# Side-chain swaps at a nanobody interface with ClpS

The site on ClpS, the adapter protein of the ATP-dependent Clp protease, posed a mixed chemical problem. Helices bearing nonpolar side chains, threonines and histidines lay beside an acidic loop, so a binder had to cover greasy surface while satisfying polar groups that would otherwise face water.

Target sequence: MTDKAGDWQEHGPQVEEAPPQVKRPPLFKVIILNDDYTPMDFVVEVLQKFFHMDRARATQVMLHVHTRGEGVCGVFSRDVAETKVNQVNDWSRQHEHPLMCTLKEA

Starting nanobody sequence: EVQLVESGGRLVRTGGSLRLSCAASGRTDSTYVMGWFRQAPGKEREVVAAILVSVGTAWHADFVKGRFTISRDNAKNTVYLQMNSLKPEDTAVYYCAASRAGIGRRSFAYWGQGTQVTVSS

Here is the predicted structure of the unmutated complex.
């Protein structure tokens, strides 16, 4: 059912390895930005469809975007984050909304 | 056109509680989010809490989590801000605001005149 899949790194067992550590691959936040035209309901739908949030969580993230100007939809590897960004932007344009999705190294 | 009227601001002691009300009237069918903002002298206005009118889902700024709660009365076009464990830092004019359906901050198009909250030592 509903996990925060791909959102955050889980706990790592860093104590088990030698002090010099292998560099971890970078993770990327997928972020949606507010604008003056995209409907709130569309943002909720995007979060449910592409980030698999239930309605309550999607509404919370939507309200965060509305109040703070942007919101994190999830945290992923680079390739997955790029795919999510493209999916959201393409879907938004197909529905004639200017909603912008981008990524930022976490 | 939506009109917003805040009430309930007053002087309270540190640690005290206070409930603010915001009554909305007019064309409220175009109002999607209602929220509370505050502005202390010499500071920028900041968002405190917001609520989605249709279903009551709430959002709270981190600096008020656990102390303030936004809520709404399903029988009225009224939202409330319950303020507990008040601190002198909470002293400000509190504004009610209402947003149209757009996701952007400029969609907060309707504002009340504000109500003063003062928290004394």
């Amino acid at each position: 059912m509903t996990d925060k899949a791909g959102d955050w790194q889980e706990h790592g067992p860093q104590v088990e390895e030698a002090p010099p550590q292998v560099k971890r691959p970078p993770l990327f936040k997928v972020i949606i930005l507010n604008d003056d035209y995209t409907p709130m309901d569309f943002v909720v739908e995007v979060l449910q469809k592409f980030f698999h949030m239930d309605r309550a969580r999607a509404t919370q993230v939507m309200l965060h975007v509305h109040t703070r100007g942007e919101g994190v939809c999830g945290v992923f590897s680079r390739d997955v984050a790029e795919t999510k960004v493209n999916q959201v932007n393409d879907w938004s344009r197909q529905h004639e909304h200017p909603l912008m999705c981008t990524l930022k190294e976490a | 056109e939506v009109q917003l009227v805040e009430s309930g601001g007053r002087l309270v002691r540190t640690g005290g509680s206070l409930r603010l009300s915001c009554a909305a009237s007019g064309r409220t069918d175009s109002t999607y989010v209602m929220g509370w903002f505050r502005q202390a002298p010499g500071k920028e206005r900041e968002v405190v809490a917001a609520i989605l009118v249709s279903v009551g889902t709430a959002w709270h700024a981190d600096f008020v989590k656990g102390r303030f709660t936004i809520s709404r009365d399903n029988a009225k076009n009224t939202v409330y801000l319950q303020m507990n464990s008040l601190k002198p830092e909470d002293t400000a004019v509190y504004y009610c605001a209402a947003s149209r359906a757009g996701i952007g901050r400029r969609s907060f198009a309707y504002w009340g005149q504000g109500t003063q909250v003062t928290v004394s030592s």

Each variant was made from and compared with the template, the best design at that point. Numbering ran sequentially along each chain and followed no antibody scheme. All structures, and every gain, loss or unchanged result, were computed rather than measured.

## The CDR2 contacts and the CDR3 loop

T57H replaced a CDR2 threonine that rested against target Thr59 and Leu63. Predicted affinity was essentially unchanged, and the template was kept. His57 touched target Ala56 and Thr59, while binder Arg105 lost contact with target Thr67. The histidine appeared to trade one modest contact for another.

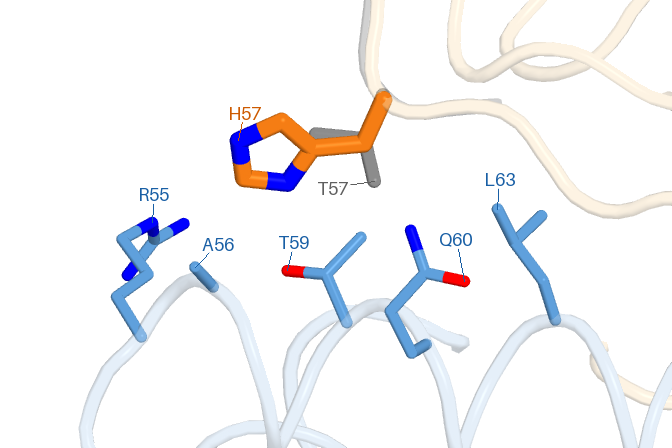
T57H is shown with the old side chain in gray, the new one in orange, and target residues including Ala56, Thr59 and Leu63 in blue. Throughout, dashed lines are the polar contacts of just the one model drawn; some don't hold up in repeat predictions, and the text doesn't count them.

S107Y put an aromatic ring in place of a CDR3 serine that only grazed target Asp36 and His66. The variant scored far below the template. No reliable binding pose emerged, so contacts could not explain the loss, although the loop may have lacked room for the ring.

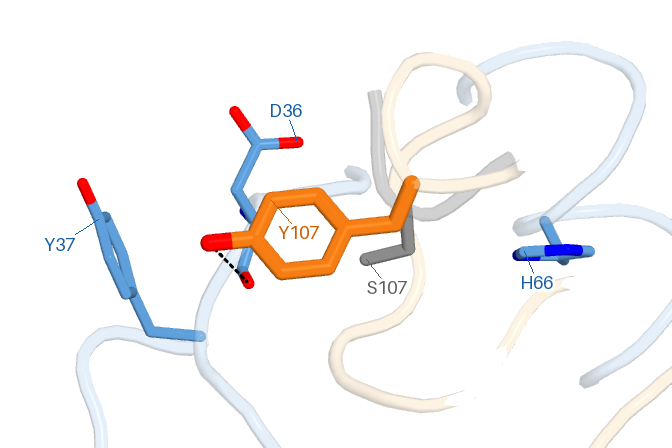
S107Y is shown near target Asp36, Tyr37 and His66.

I103F/G104E/F108S altered three CDR3 residues. Ile103 had sat in a pocket formed by target Asn34, Asp35, Thr38, Met40, Val43, Met62, Val65 and His66. Gly104 had shared a backbone hydrogen bond with target Asp35, and Phe108 had leaned on target His66. Predicted affinity fell steeply, and the binder could not be placed with confidence. Crowding of the pocket and a new negative charge beside the acidic loop were both plausible causes.

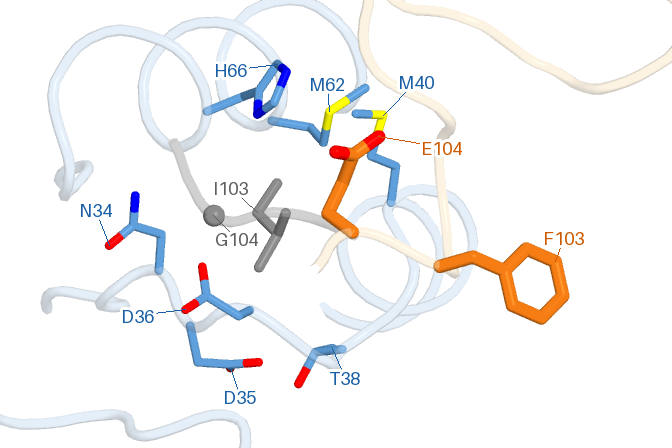
I103F and G104E are laid onto the template's pose among target residues including Asp35, Asp36, Met40 and His66.

A101G removed the methyl group from a CDR3 alanine whose backbone was hydrogen-bonded to that of target Met40. The predicted effect was neutral, and the swap was not adopted. Gly101 kept the bond, suggesting that this contact did not need the methyl group.

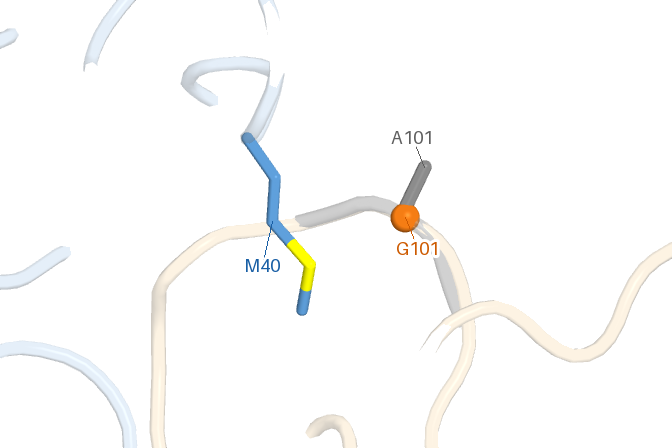
A101G is shown beside target Met40.

L52M/I103S/F108L changed the binder's pocket residue Ile103, its Phe108 against target His66, and its Leu52, which brushed target Thr59, Met62 and Leu63. The predicted effect was strongly negative, with no dependable pose. Loss of nonpolar packing was a likely cause, but this variant could not separate the swaps.

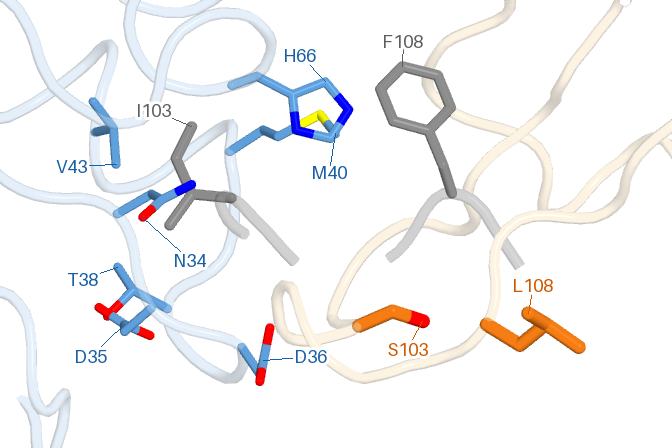
I103S and F108L are overlaid on the template's pose near target Thr38, Met40, Val43 and His66.

I103S alone exchanged the isoleucine in the target pocket for a small polar residue. Predicted affinity dropped sharply, and no convincing complex formed. This swap was thus enough to cause a large loss, probably because serine could not fill the space lined by target Met40, Val43, Met62 and Val65.

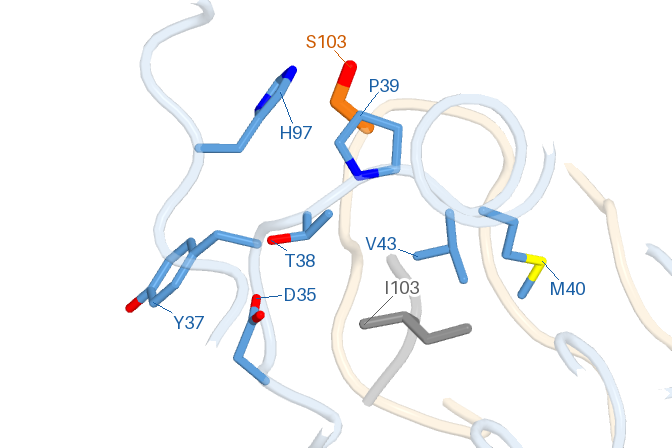
I103S is laid onto the template's pose near target Thr38, Pro39, Met40 and Val43.

S107P introduced proline at the binder serine lying lightly against target Asp36 and His66. It scored far below the template and gave no trustworthy pose. Since tyrosine had also been poorly tolerated, the small serine may have supported the shape of CDR3 in a way its sparse target contacts did not reveal.

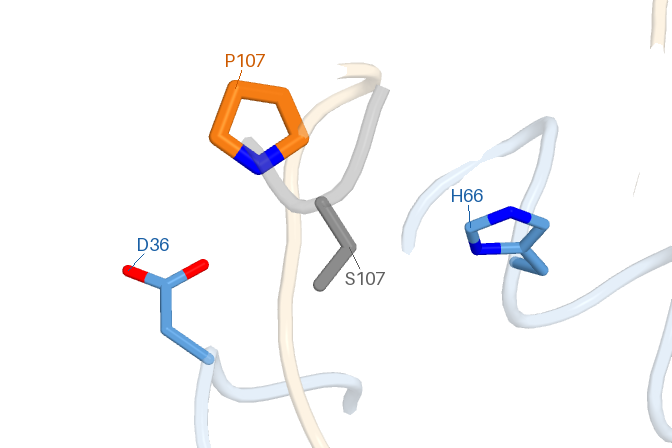
S107P is superposed on the template's pose beside target Asp36 and His66.

## The pocket rim and the helical face

T57V/A101P/G102K changed binder Thr57, which touched target Thr59 and Leu63, Ala101, which bonded to the target Met40 backbone, and Gly102, which skimmed target Thr38, Met40 and His66. Predicted affinity rose substantially, and this variant became the template.

Val57 lay against target Thr59 and Gln60, Pro101 retained the backbone bond, and Lys102 reached target Tyr37. Neighboring backbone bonds also shifted: binder Ile103 and Arg105 now bonded to target Asp36, while Gly104 left target Asp35 and took over the bond to target His66 from Ile103. A stiffer loop and the added packing may both have helped, but no swap could be credited individually.

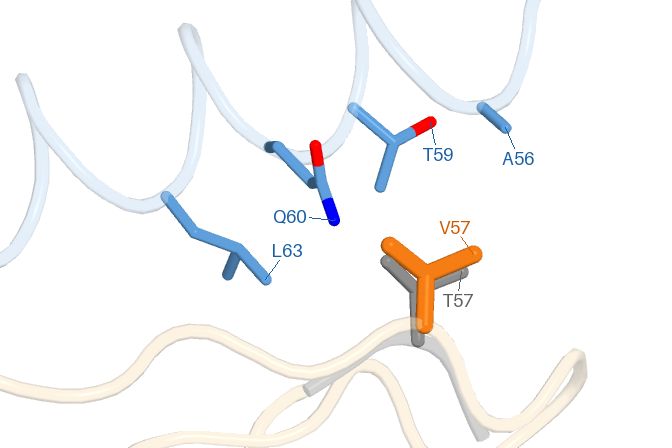
T57V is shown with target Ala56, Thr59, Gln60 and Leu63.

Y32Q/W59R/P101S replaced two aromatic residues and the proline bonded to target Met40. Tyr32 in CDR1 had touched that methionine and hydrogen-bonded to target Asp41, while Trp59 in CDR2 had covered target Leu63, His64, Thr67 and Arg68. The variant scored far below the new template. Gln32 scarcely reached the methionine, Arg59 held only target Leu63 and His64, and Ser101 preserved the backbone bond. Reduced aromatic packing, perhaps with a looser loop, offered a likely explanation.

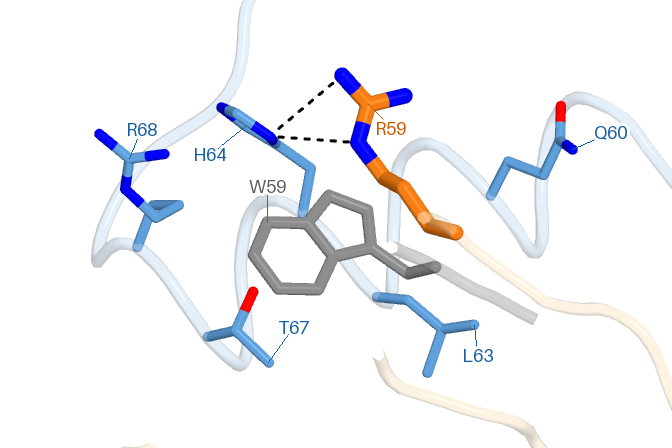
W59R is shown against target Gln60, Leu63, His64, Thr67 and Arg68.

In A50L/R100S/R105S, binder Ala50 had been in marginal contact with target Leu63 and Thr67, and Arg100 with target Met40. Arg105 had rested on target Thr67 and bonded through its backbone to target Asp36. The predicted effect was large and negative. Leu50 gained packing against target Thr67, both serines made only faint contact, and binder Ile103 and Arg106 lost backbone bonds to target Asp36. Other contacts formed in exchange, leaving the cause unclear.

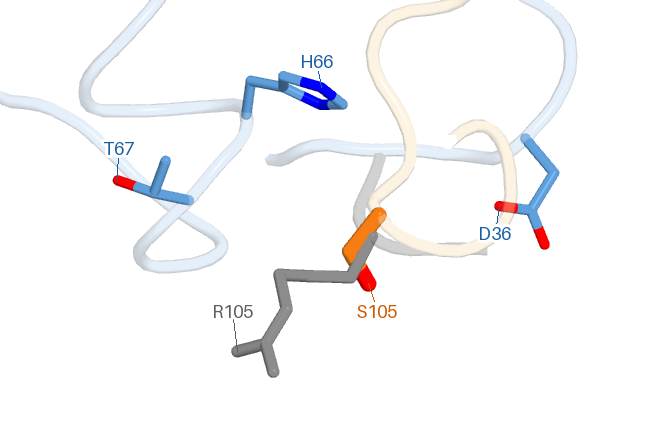
R105S is shown near target Asp36, His66 and Thr67.

## The CDR3 turn and its neighbors

L52V/K102T/G104H altered binder Leu52, which touched target Thr59, Lys102, which lay on target Tyr37, and Gly104, whose backbone bonded to target His66. Predicted affinity fell markedly. Val52 added target Leu63 and His104 engaged target Asp35 and Asp36, but Thr102 made only glancing contacts. Binder Ile103 and Arg105 also lost their backbone bonds to target Asp36, suggesting that the turn sat less well against the acidic loop.

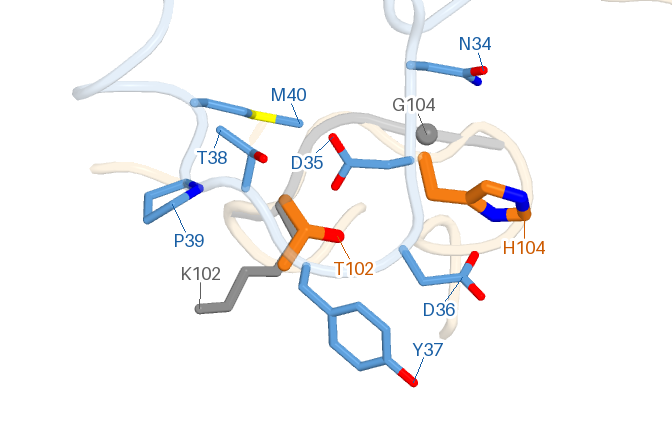
G104H and K102T are shown along the target stretch from Asn34 to Met40.

V33W/G104S/R105Y changed binder Val33, which contacted target Met40 and Leu63, along with Gly104 and Arg105, whose backbones bonded to target His66 and Asp36, respectively. The variant scored far below the template and had no credible pose. Tryptophan may have been too bulky, although either swap in the turn could also have been responsible.

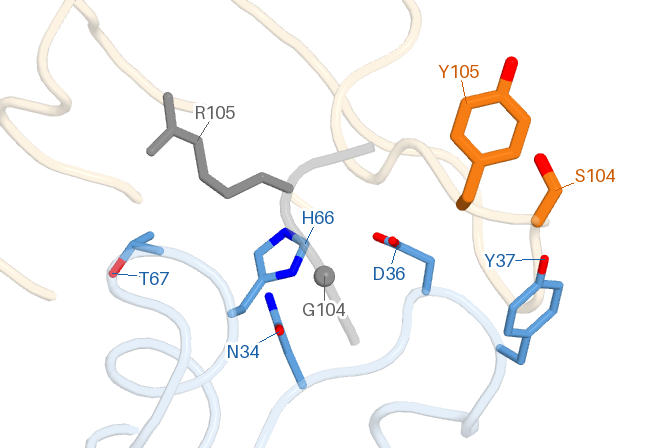
R105Y and G104S are laid onto the template's pose near target Asn34, Asp36, His66 and Thr67.

G104S by itself added a small side chain to the glycine bonded to target His66. A large fall in predicted affinity followed. Ser104 kept that bond and added others to target Asp35 and Asp36, yet binder Ile103, Arg105 and Arg106 all lost their backbone bonds to target Asp36. Glycine probably allowed a turn geometry that side chains disturbed, consistent with the variants carrying glutamate or histidine here.

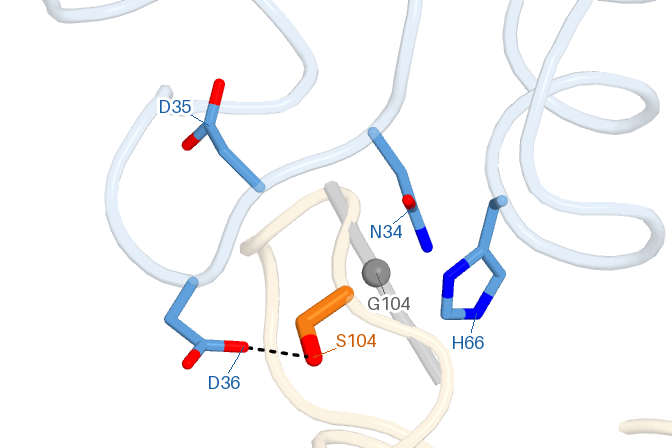
G104S is shown with target Asn34, Asp35, Asp36 and His66.

Y32F/R100L/I103S removed the binder's tyrosine hydroxyl near target Asp41, the arginine grazing target Met40, and the isoleucine in the pocket. The predicted effect was strongly negative. Phe32 and Leu100 had no stable target contacts, and Ser103 touched only target Pro39. Binder Pro101, Lys102 and Gly104 lost their contacts too, as would be expected if Ile103 had anchored the loop.

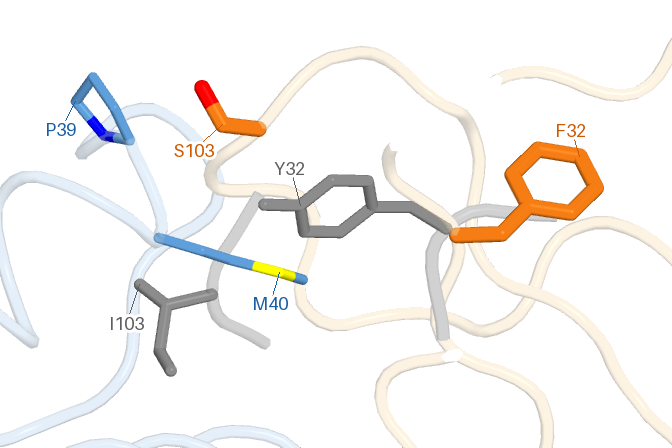
I103S and Y32F are shown near target Pro39 and Met40, with the template laid onto the variant's pose.

R105P placed proline at the binder arginine that touched target Thr67 and bonded through its backbone to target Asp36. Predicted affinity rose, and the variant became the template. Pro105 gave up both interactions and only brushed target Asn34, Asp36 and His66, but binder Ile103 gained a backbone bond to target Asp35. Proline may have held the turn in a favorable shape, a constraint that the earlier serine and tyrosine could not supply.

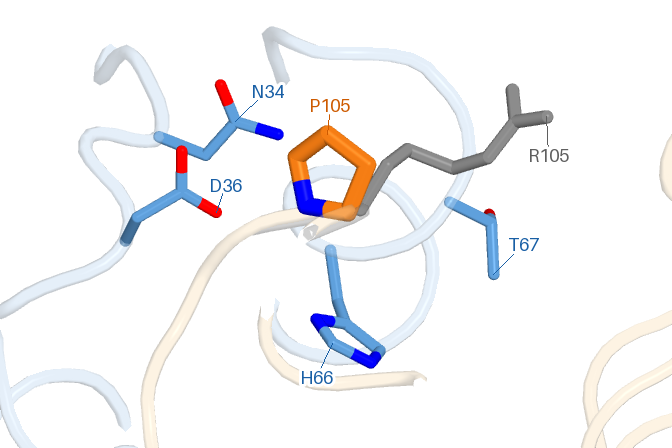
R105P is shown beside target Asn34, Asp36, His66 and Thr67.

Y32F/S99I/R106K altered three polar contacts: binder Tyr32 had hydrogen-bonded to target Asp41, Ser99 had done so to target His66, and Arg106 had formed a salt bridge with target Asp36. The variant scored far below the template, and its binding pose was uncertain. Lost hydroxyls, added bulk at position 99 or the different geometry of lysine could each have contributed.

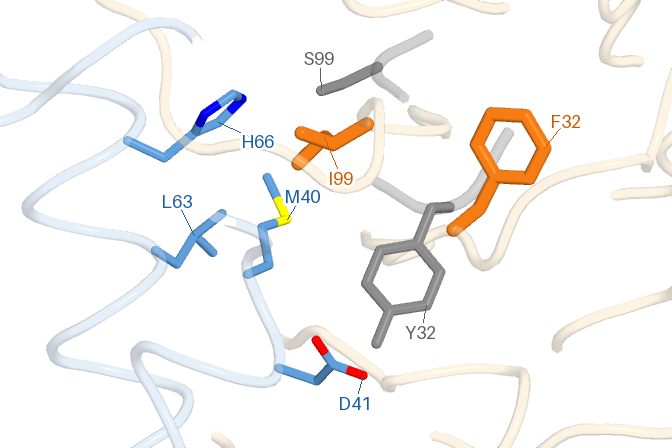
S99I and Y32F are shown with target Met40, Asp41, Leu63 and His66.

## The whole interface

The best design carried T57V/A101P/G102K/R105P. It scored far above the starting nanobody, and its interface was predicted with confidence.

Final sequence: EVQLVESGGRLVRTGGSLRLSCAASGRTDSTYVMGWFRQAPGKEREVVAAILVSVGVAWHADFVKGRFTISRDNAKNTVYLQMNSLKPEDTAVYYCAASRPKIGPRSFAYWGQGTQVTVSS

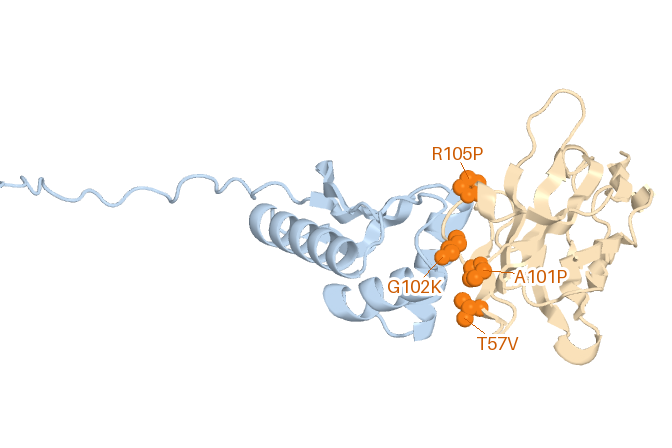
The final complex is shown with the target in pale blue, the binder in pale orange, and the side chains changed by T57V/A101P/G102K/R105P as orange spheres.

The predictions favored a binder that filled the ClpS pocket with the aliphatic Ile103 and laid its CDR3 backbone along target Asp35, Asp36 and Thr38. Single swaps supported glycine at binder position 104, proline at 105 and the small serine at 107. Val57, Pro101 and Lys102 were favored as a group.

Around this core, the preferred binder kept the broad Trp59 ring on the helical face, compact Val33 against target Met40 and Leu63, Tyr32 bonded to target Asp41, Ser99 and Phe108 at target His66, and cationic Arg106 paired with target Asp36. These residues were changed only in combinations, so their individual importance remained less certain.

The predictions disfavored a small polar residue in the pocket, every side chain tried at binder position 104, and tyrosine or proline at 107. At this site, preserving the fit of the CDR3 backbone appeared to matter more than adding side-chain contacts.